Nanobody edits against ferrous iron transport protein A

The target was ferrous iron transport protein A from Verrucomicrobiales, possibly a single domain of it.

Target sequence: MPPALADHRDSGNAMTLNQVKAGCDVQIRVLSGPSCDRLRDLGFCEELRIRKISDGRNLICSICGTRMAISRELADQVFVCPVG

Starting nanobody, numbered sequentially rather than by an antibody scheme: QVQLVESGGGLVQAGGSLRLSCAASGIILSRTVNAWYRQDPGKQRALVARIFIDGRTGYDDSVKGRFTISRDNAKNTVHLQMNSLKPEDTAVYYCNAVDLSLKRDYWGQGTQVTVSS

This is the structural model for those sequences.
């Protein structure tokens, strides 16, 4: 990957989907953890833009206009960067 | 070739302490997001603690105040200081490193921690 393109989304700003405030748009950078295959089956993949809708026992997010509820455990396996 | 090797596990009495170490070769840990996971027999691995590239940390609620994750950039190691251990902490502990540029992660082979009553 060219260094100039990587500089706009500094990896130091990365967080998990659990850490994102509700109402924020984020972009998926990496899926990492024991349940990544499950996340891919649900439609999560690198570079998708998603919106975190709410926090609770289950985290609700929007992917391509579809709302999903996932556990906090799954959300900790989705690494994201804010979309400014 | 990337290799993560855990050490420092063992048998300890409840209330005791252990310090786990994860030594990395073939990857610079300070450029990765690092984590410790643990696994009970027959269950999936669960996140215990994470340290981000910028040094921010996060912990599972069951270990907050008892466990501390740290990274030694000079030695290319990640550590988990485990205090006030409980029998519920008995598990195999795995080191994990996430490379955001390569969009992949790496795992160690695990180290057993056993906490007796």
């Amino acid at each position: 990957m060219p260094p100039a393109l990587a500089d706009h989304r500094d990896s130091g700003n990365a967080m998990t989907l659990n850490q994102v405030k509700a109402g924020c748009d984020v972009q998926i950078r990496v899926l990492s953890g024991p349940s990544c295959d499950r996340l891919r089956d649900l439609g999560f993949c690198e570079e998708l833009r998603i919106r975190k809708i709410s926090d609770g026992r289950n985290l609700i997010c929007s992917i391509c206009g579809t709302r999903m509820a996932i556990s906090r455990e799954l959300a900790d396996q989705v690494f994201v960067c804010p979309v400014g | 070739q990337v290799q993560l090797v855990e050490s420092g596990g063992g048998l300890v009495q409840a209330g005791g302490s252990l310090r786990l170490s994860c030594a990395a070769s073939g990857i610079i840990l300070s450029r990765t997001v690092n984590a410790w996971y643990r696994q009970d027999p027959g269950k999936q691995r669960a996140l215990v603690a994470r340290i981000f590239i910028d040094g921010r940390t996060g912990y599972d609620d069951s270990v907050k105040g008892r466990f501390t994750i740290s990274r030694d950039n000079a030695k290319n190691t990640v550590h988990l200081q485990m205090n006030s251990l409980k029998p519920e902490d008995t598990a195999v502990y795995y080191c994990n490193a996430v490379d955001l540029s390569l969009k992949r992660d790496y795992w160690g082979q695990g180290t057993q921690v056993t906490v007796s009553s």

All structures, and all judgments of whether an edit helped or hurt binding, were computed rather than measured.

1. The first mutant combined Val33→Thr in CDR1 with Asp105→Tyr in CDR3. Val33 had rested against target Phe79, while Asp105 had lain against target Ser32 and hydrogen-bonded to it. In silico, the pair lowered affinity for the target. The mutant could not be placed reliably, so its contacts were unknown. A hydroxyl beside the target's phenyl ring or a bulky ring beside its Ser32 loop could have been responsible, but the edits were not separated. The starting design remained the reference.

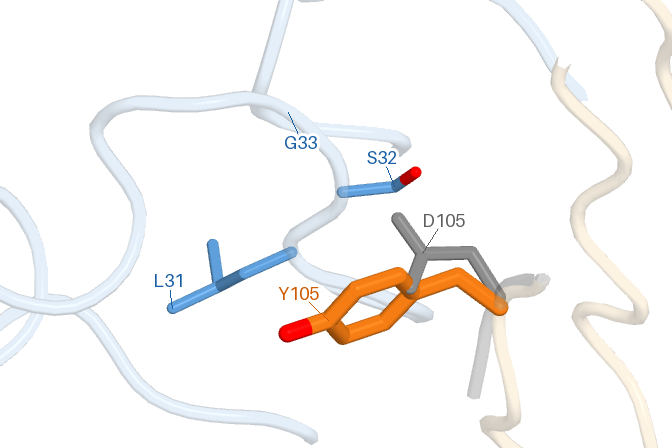
Asp105→Tyr near target Leu31, Ser32 and Gly33, with the mutant laid onto the reference pose, the old side chain gray, the new one orange and target residues blue. These views use one predicted model apiece and draw its polar contacts as dashes; some don't hold up in repeat predictions, and the text doesn't count them.

2. Arg56→Tyr in CDR2 was paired with Leu100→His in CDR3. Arg56 had hydrogen-bonded to the backbone of target Ala14, and Leu100 had touched target Ser11, Val30 and Phe79. Applied to the reference, these edits were predicted to disfavor binding. No dependable pose emerged. Tyrosine may have been unable to reproduce arginine's backbone bond, and histidine put a polar ring beside a largely nonpolar patch. Either could have explained the result, and neither was kept.

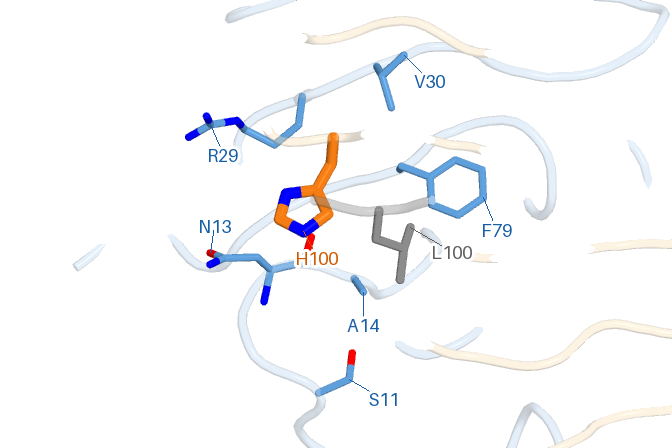
Leu100→His with target Ser11, Arg29, Val30 and Phe79 among the surrounding residues.

3. Arg50→Leu altered a CDR2 residue that had hydrogen-bonded to the backbone of target Asp76 and leaned on target Phe79. From what the model said, the edit likely diminished binding. The position of the mutant on the target was uncertain. Arginine offers a long stem for contact with a ring and a charged tip that donates hydrogen bonds. Leucine kept only the nonpolar character, which suggested that the reach and polar tip mattered. Arg50 stayed.

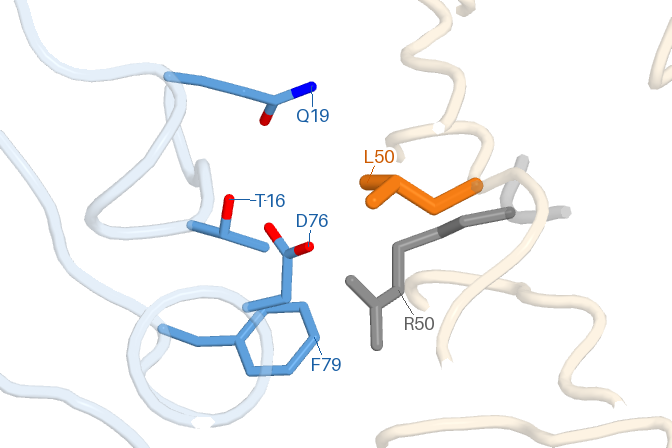
Arg50→Leu beside target Thr16, Gln19, Asp76 and Phe79.

4. Leu100→Lys changed, on its own, the CDR3 leucine that sat against target Ser11, Val30 and Phe79. The binder with this edit was a weaker predicted hit than the reference. It gave no trustworthy pose. A charged amine is costly to shield from water, and the target's valine and phenylalanine offered nothing in return. A preference for a nonpolar side chain would fit both this mutant and the earlier one carrying histidine. Leu100 was retained.

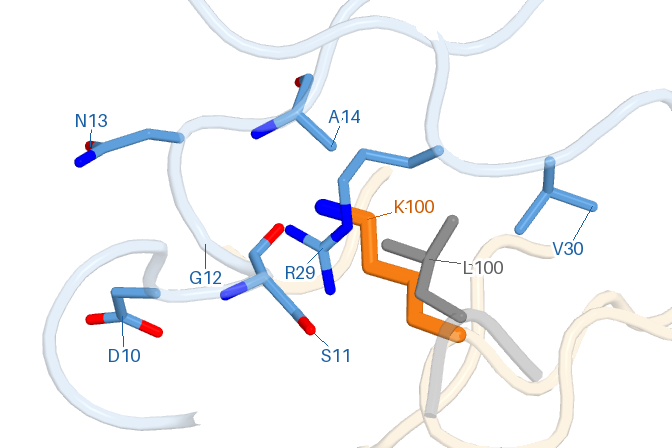
Leu100→Lys laid onto the reference pose, near target Ser11, Ala14, Arg29 and Val30.

5. Val98→Ala shortened a CDR3 side chain that had contacted target Val30, Ser32 and Phe79. Relative to the reference, the mutant probably bound better, according to the prediction. Ala98 only grazed target Val30 and Ser32, but its neighbors made new contacts. Binder Asn96 hydrogen-bonded to target Ser32, Leu100 reached target Arg29, and Lys103 settled against target Glu47. Contacts from binder Leu47 to target Asp76 and from Leu100 to target Phe79 disappeared. The branched valine may have propped CDR3 away from a better seat, so that removing bulk helped the loop as a whole. This mutant became the reference.

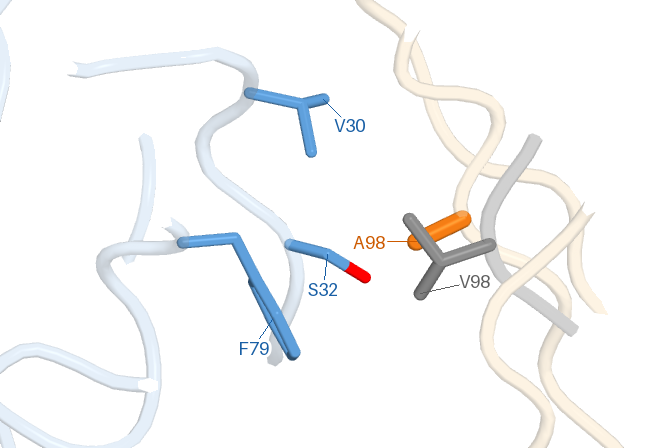
Val98→Ala facing target Val30, Ser32 and Phe79.

6. Asp54→Glu lengthened a CDR2 residue that had only brushed target Gly12. The variant was expected to bind the target less tightly than the reference. Glu54 made an equally faint contact, now with target Asn13, and binder Leu100 picked up target Ala14. The charge was unchanged and the longer side chain found no firm partner, but the contacts did not really explain the decline. Asp54 stayed.

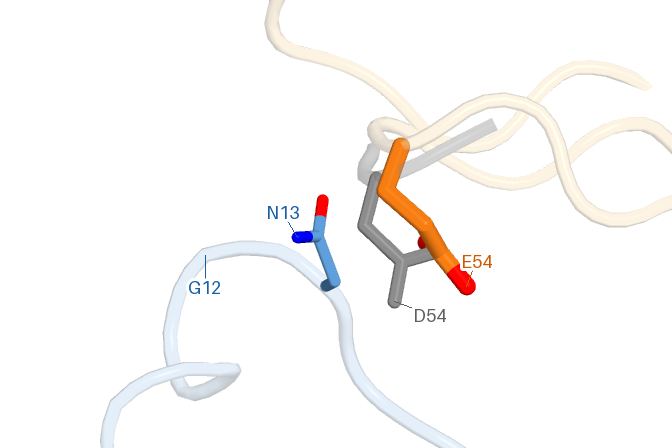
Asp54→Glu next to target Gly12 and Asn13.

7. Asp105→Ser was made in CDR3. In the reference, Asp105 had lain against target Ser32 and hydrogen-bonded to both that residue and the backbone of target Gly33. In silico, the edit raised affinity for the target. Ser105 kept the contact with target Ser32 and bonded instead to the backbone of target Leu31. Further along CDR3, Ser101 gained hydrogen bonds to the backbone of target Asp7, including a link between the two main chains. A small neutral hydroxyl can donate to a backbone carbonyl, which a carboxylate cannot, and it may have let the loop sit closer. The new reference carried Ala98 and Ser105.

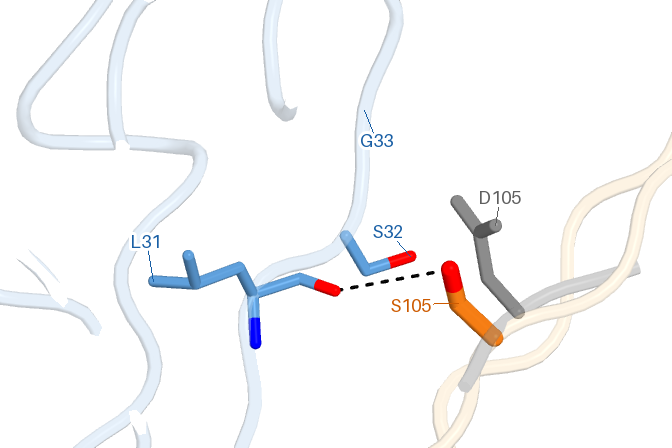
Asp105→Ser alongside target Leu31, Ser32 and Gly33.

8. Ser105→Glu put an acid back at this position, replacing the serine that touched target Ser32 and bonded to the backbone of target Leu31. Applied to the reference, the edit disfavored binding in the model. Glu105 reproduced the aspartate pattern, with hydrogen bonds to target Ser32 and the Gly33 backbone. Binder Ser101 lost its bonds to target Asp7, and Leu100 traded target Ser11 for Ala14. Both acids therefore made plausible local bonds yet fared worse than serine, perhaps because they held the rest of CDR3 in a less favorable position. Ser105 was kept.

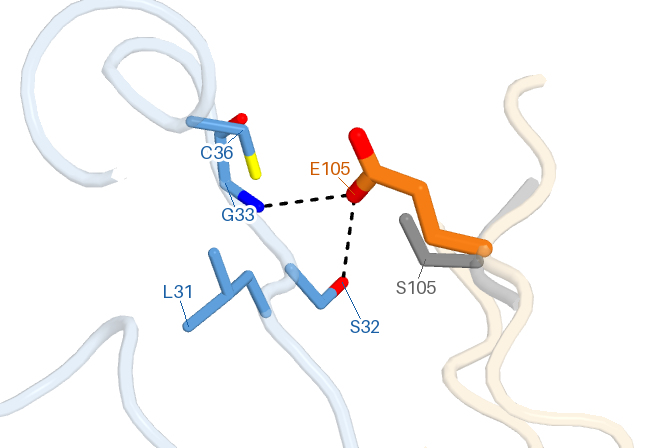
Ser105→Glu with target Leu31, Ser32, Gly33 and Cys36.

9. Arg56→Met in CDR2 came with Lys103→Phe in CDR3. Arg56 had bonded to the backbone of target Ala14. Lys103 had lain along target Glu46 and Glu47, forming a salt bridge with the latter, while sitting close to the like charge of target Arg9. From what the model said, the pair likely diminished binding by a large margin. Met56 made no lasting contact, and Phe103 touched target Arg29, Glu46 and Glu47 with no charge to offer the acids. Binder Phe52 lost target Met15 and Phe79, and Leu100 again moved from target Ser11 to Ala14. Removing both positive side chains probably cost polar anchors in separate loops, though the share of each was unknown. The reference was unchanged.

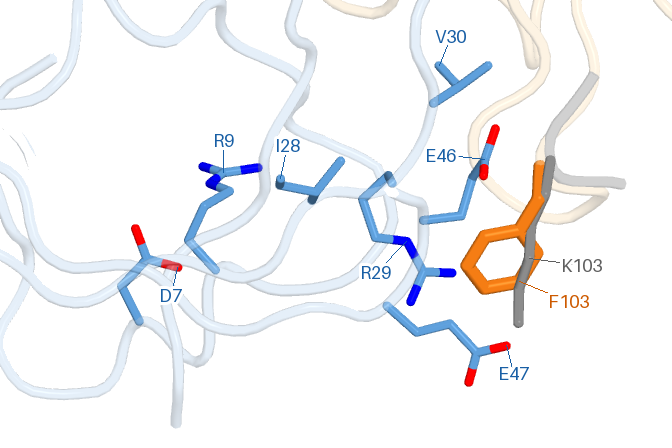
Lys103→Phe among target Arg9, Arg29, Glu46 and Glu47.

10. Ser101→Arg replaced the CDR3 serine that rested on target Asp7 and hydrogen-bonded to its backbone. The binder with this edit was computed to be a weaker hit than the reference. Arg101 touched target Ala6 and Asp7, but the hydrogen bonds were gone and no salt bridge replaced them. Binder Lys103 was no longer near target Arg9, which evidently did not compensate. The target's aspartate had been engaged through its backbone, an approach that a short side chain probably suited better than a long one of opposite charge. Ser101 stayed.

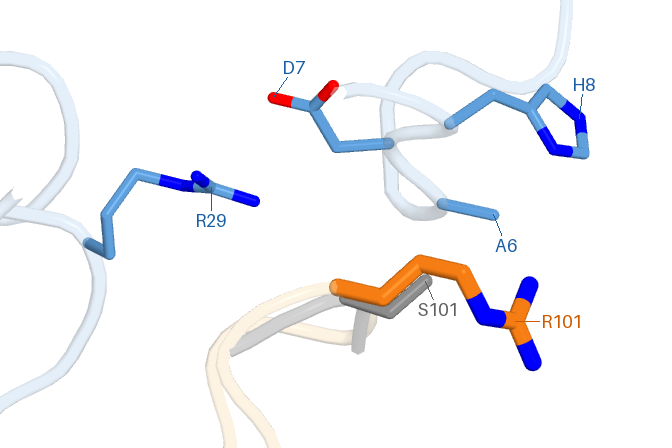
Ser101→Arg near target Ala6, Asp7, His8 and Arg29.

11. Val33→Ile in CDR1 was combined with Phe52→Tyr in CDR2. Val33 had touched target Phe79, and Phe52 had spread over target Met15, Thr16, Gln19 and Phe79. Relative to the reference, the model indicated that this mutant probably bound better. Ile33 kept the contact with target Phe79. Tyr52 rested on target Thr16 and hydrogen-bonded to Gln19, giving up Met15 and Phe79, while binder Ser101 lost its main-chain link to target Asp7. The added hydroxyl suited the glutamine's amide, and the larger isoleucine may have covered the target's phenyl ring more fully. This mutant alone could not apportion the credit. Both edits entered the reference, joining Ala98 and Ser105.

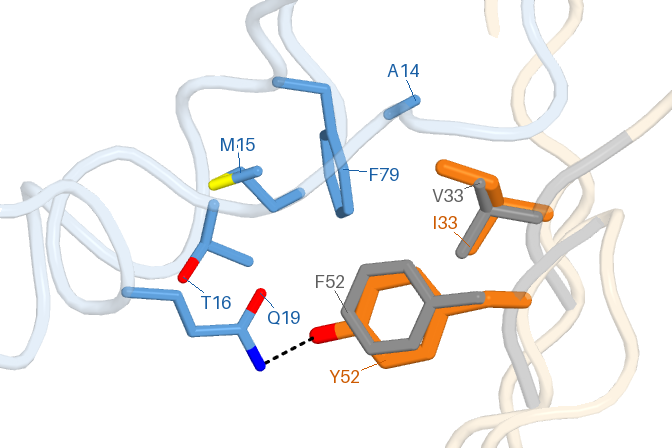
Phe52→Tyr and Val33→Ile with target Met15, Thr16, Gln19 and Phe79.

12. Asp54→His in CDR2 was paired with Ser105→Thr in CDR3. Asp54 had been in marginal contact with target Gly12, while Ser105 had touched target Ser32 and bonded to the Leu31 backbone. The variant was predicted to bind the target far less tightly than the reference. His54 lay against target Gly12 and gained a hydrogen bond to its backbone, whereas Thr105 kept target Ser32 but lost the Leu31 bond. Binder Tyr52 came away from target Thr16, Leu100 from target Ser11, and Lys103 from target Arg9. Threonine's extra methyl may have turned its hydroxyl aside, or histidine may have displaced CDR2. Neither edit was carried forward.

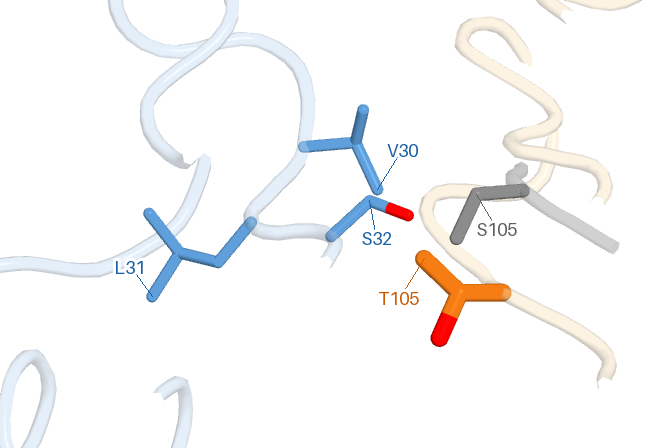
Ser105→Thr beside target Val30, Leu31 and Ser32.

13. Tyr52→Leu in CDR2 came with Ser101→Ala in CDR3. Tyr52 had touched target Thr16 and bonded to Gln19, and Ser101 had rested on target Asp7. In silico, the pair sharply lowered affinity for the target. No reliable binding arrangement was found. Each edit removed a hydroxyl, and leucine also lacked the flat ring shared by phenylalanine and tyrosine. Loss of that ring was a plausible cause, although the alanine could have contributed. The reference stood.

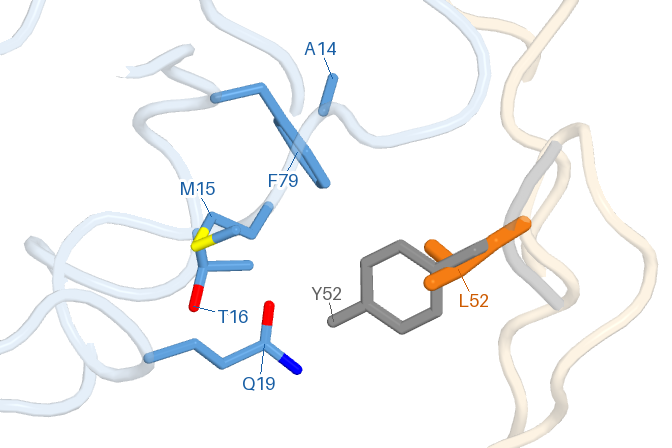
Tyr52→Leu near target Ala14, Met15, Thr16, Gln19 and Phe79.

14. Tyr52→Thr was made alone, again replacing the residue that contacted target Thr16 and Gln19. Applied to the reference, it was predicted to disfavor binding strongly. Thr52 held no persistent contact with the target. Nearby, binder Ile53 lost target Ser11 and Arg56 lost its bond to the target Ala14 backbone, while Leu100 shifted from target Ser11 to Ala14. A hydroxyl on so short a side chain was apparently no substitute. Together with the phenylalanine and leucine versions, this suggested that an aromatic ring bridged the gap to the target and steadied the neighboring CDR2 contacts. Tyr52 was kept.

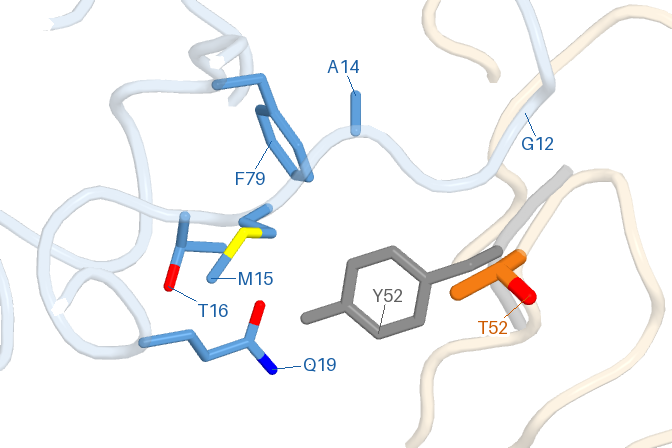
Tyr52→Thr with target Ala14, Met15, Thr16 and Gln19 among the surrounding residues.

15. Ile33→Val restored the original CDR1 residue, together with Ile53→Pro in CDR2. Ile33 had touched target Phe79, and Ile53 had covered target Ser11 and Gly12. From what the model said, the pair likely diminished binding. Val33 still met target Phe79, while Pro53 kept only target Ser11. Binder Arg50 gained a salt bridge to target Asp76, and Tyr52 and Leu100 moved onto target Ala14, leaving Thr16 and Ser11 respectively. Lys103 also drew away from target Arg9. Proline may have reshaped CDR2, or valine may have filled its site less well, and the new salt bridge did not make up the difference. Both isoleucines stayed.

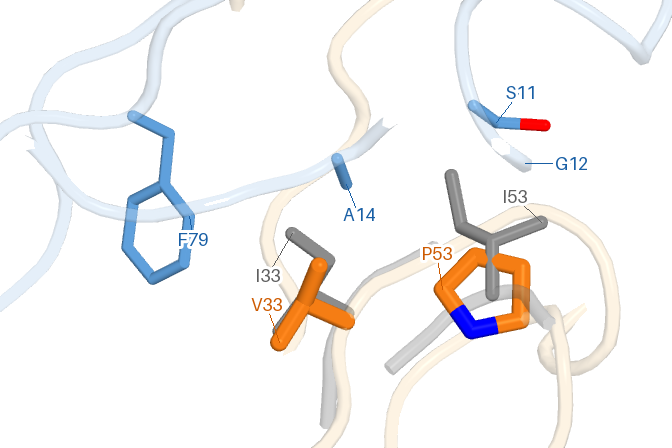
Ile53→Pro and Ile33→Val with target Ser11, Gly12, Ala14 and Phe79.

16. Ala98→Asn and Lys103→Asp were made together in CDR3. Ala98 had lightly touched target Val30 and Ser32. Lys103, near target Arg9, had lain along Glu46 and Glu47 and formed a salt bridge to Glu47. The binder with these edits was a much weaker predicted hit than the reference. It could not be positioned with any certainty. Aspartate would have set a negative charge against the target's glutamates, and asparagine added bulk where alanine had outperformed valine. Both were plausible causes, and both edits were dropped.

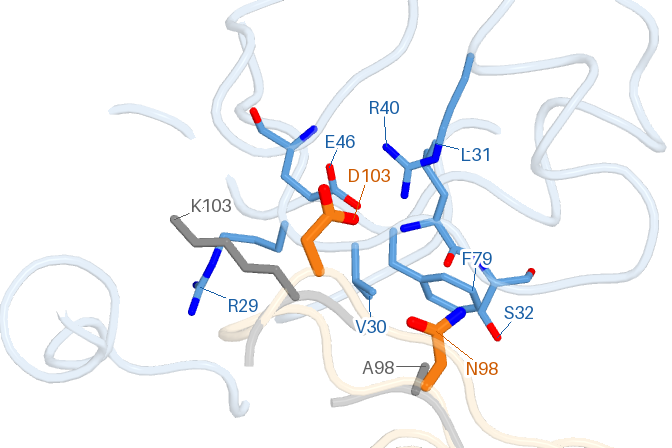
Lys103→Asp and Ala98→Asn laid onto the reference pose, near target Arg29, Val30, Ser32, Glu46 and Phe79.

The best design overall was mutant 11, which carried Val33→Ile, Phe52→Tyr, Val98→Ala and Asp105→Ser. It was predicted to bind far better than the starting nanobody, and its interface was modelled with confidence.

Final sequence: QVQLVESGGGLVQAGGSLRLSCAASGIILSRTINAWYRQDPGKQRALVARIYIDGRTGYDDSVKGRFTISRDNAKNTVHLQMNSLKPEDTAVYYCNAADLSLKRSYWGQGTQVTVSS

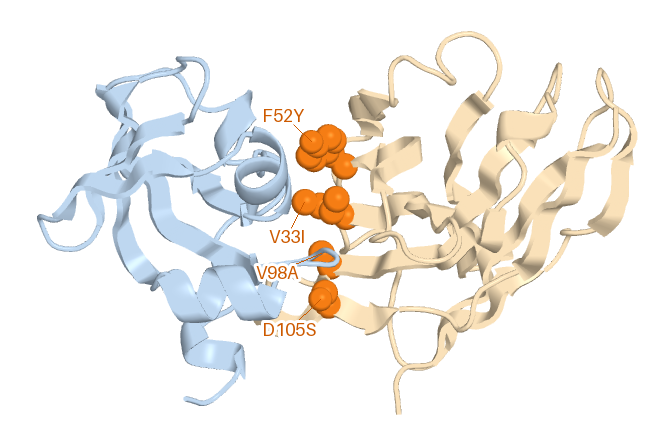
The whole final complex, with the target pale blue, the binder pale orange and the side chains that differ from the start shown as orange spheres.

In CDR1 and CDR2, the predictions favored a branched nonpolar residue at binder position 33 against target Phe79, and arginine at 50 to reach both that ring and the target Asp76 backbone. Position 52 called for an aromatic ring, with tyrosine adding a bond to target Gln19. Ile53 on target Ser11 and Gly12, and Arg56 on the target Ala14 backbone, were also retained, though each was only changed alongside another residue.

In CDR3, the predictions favored a small residue at 98, nonpolar leucine at 100 against target Ser11, Arg29 and Val30, and serine at 101 beside target Asp7. They also favored serine at 105 for the target Leu31 backbone and, on evidence from paired edits, lysine at 103 for target Glu47. Binder Asn96, Tyr37, Gln44 and Trp107 completed the interface along the target loop from Ser32 to Ser35, but were never varied.

The predictions argued against leucine at 50, a nonaromatic residue at 52, a longer acid at 54, positive charge at 100 or 101, and an acid at 105. Leu100 leaving target Ser11 or settling on Ala14 repeatedly accompanied weaker predicted binding. A new hydrogen bond or salt bridge was not sufficient when established contacts were lost elsewhere, and the models favored side chains that let both CDR2 and CDR3 stay seated.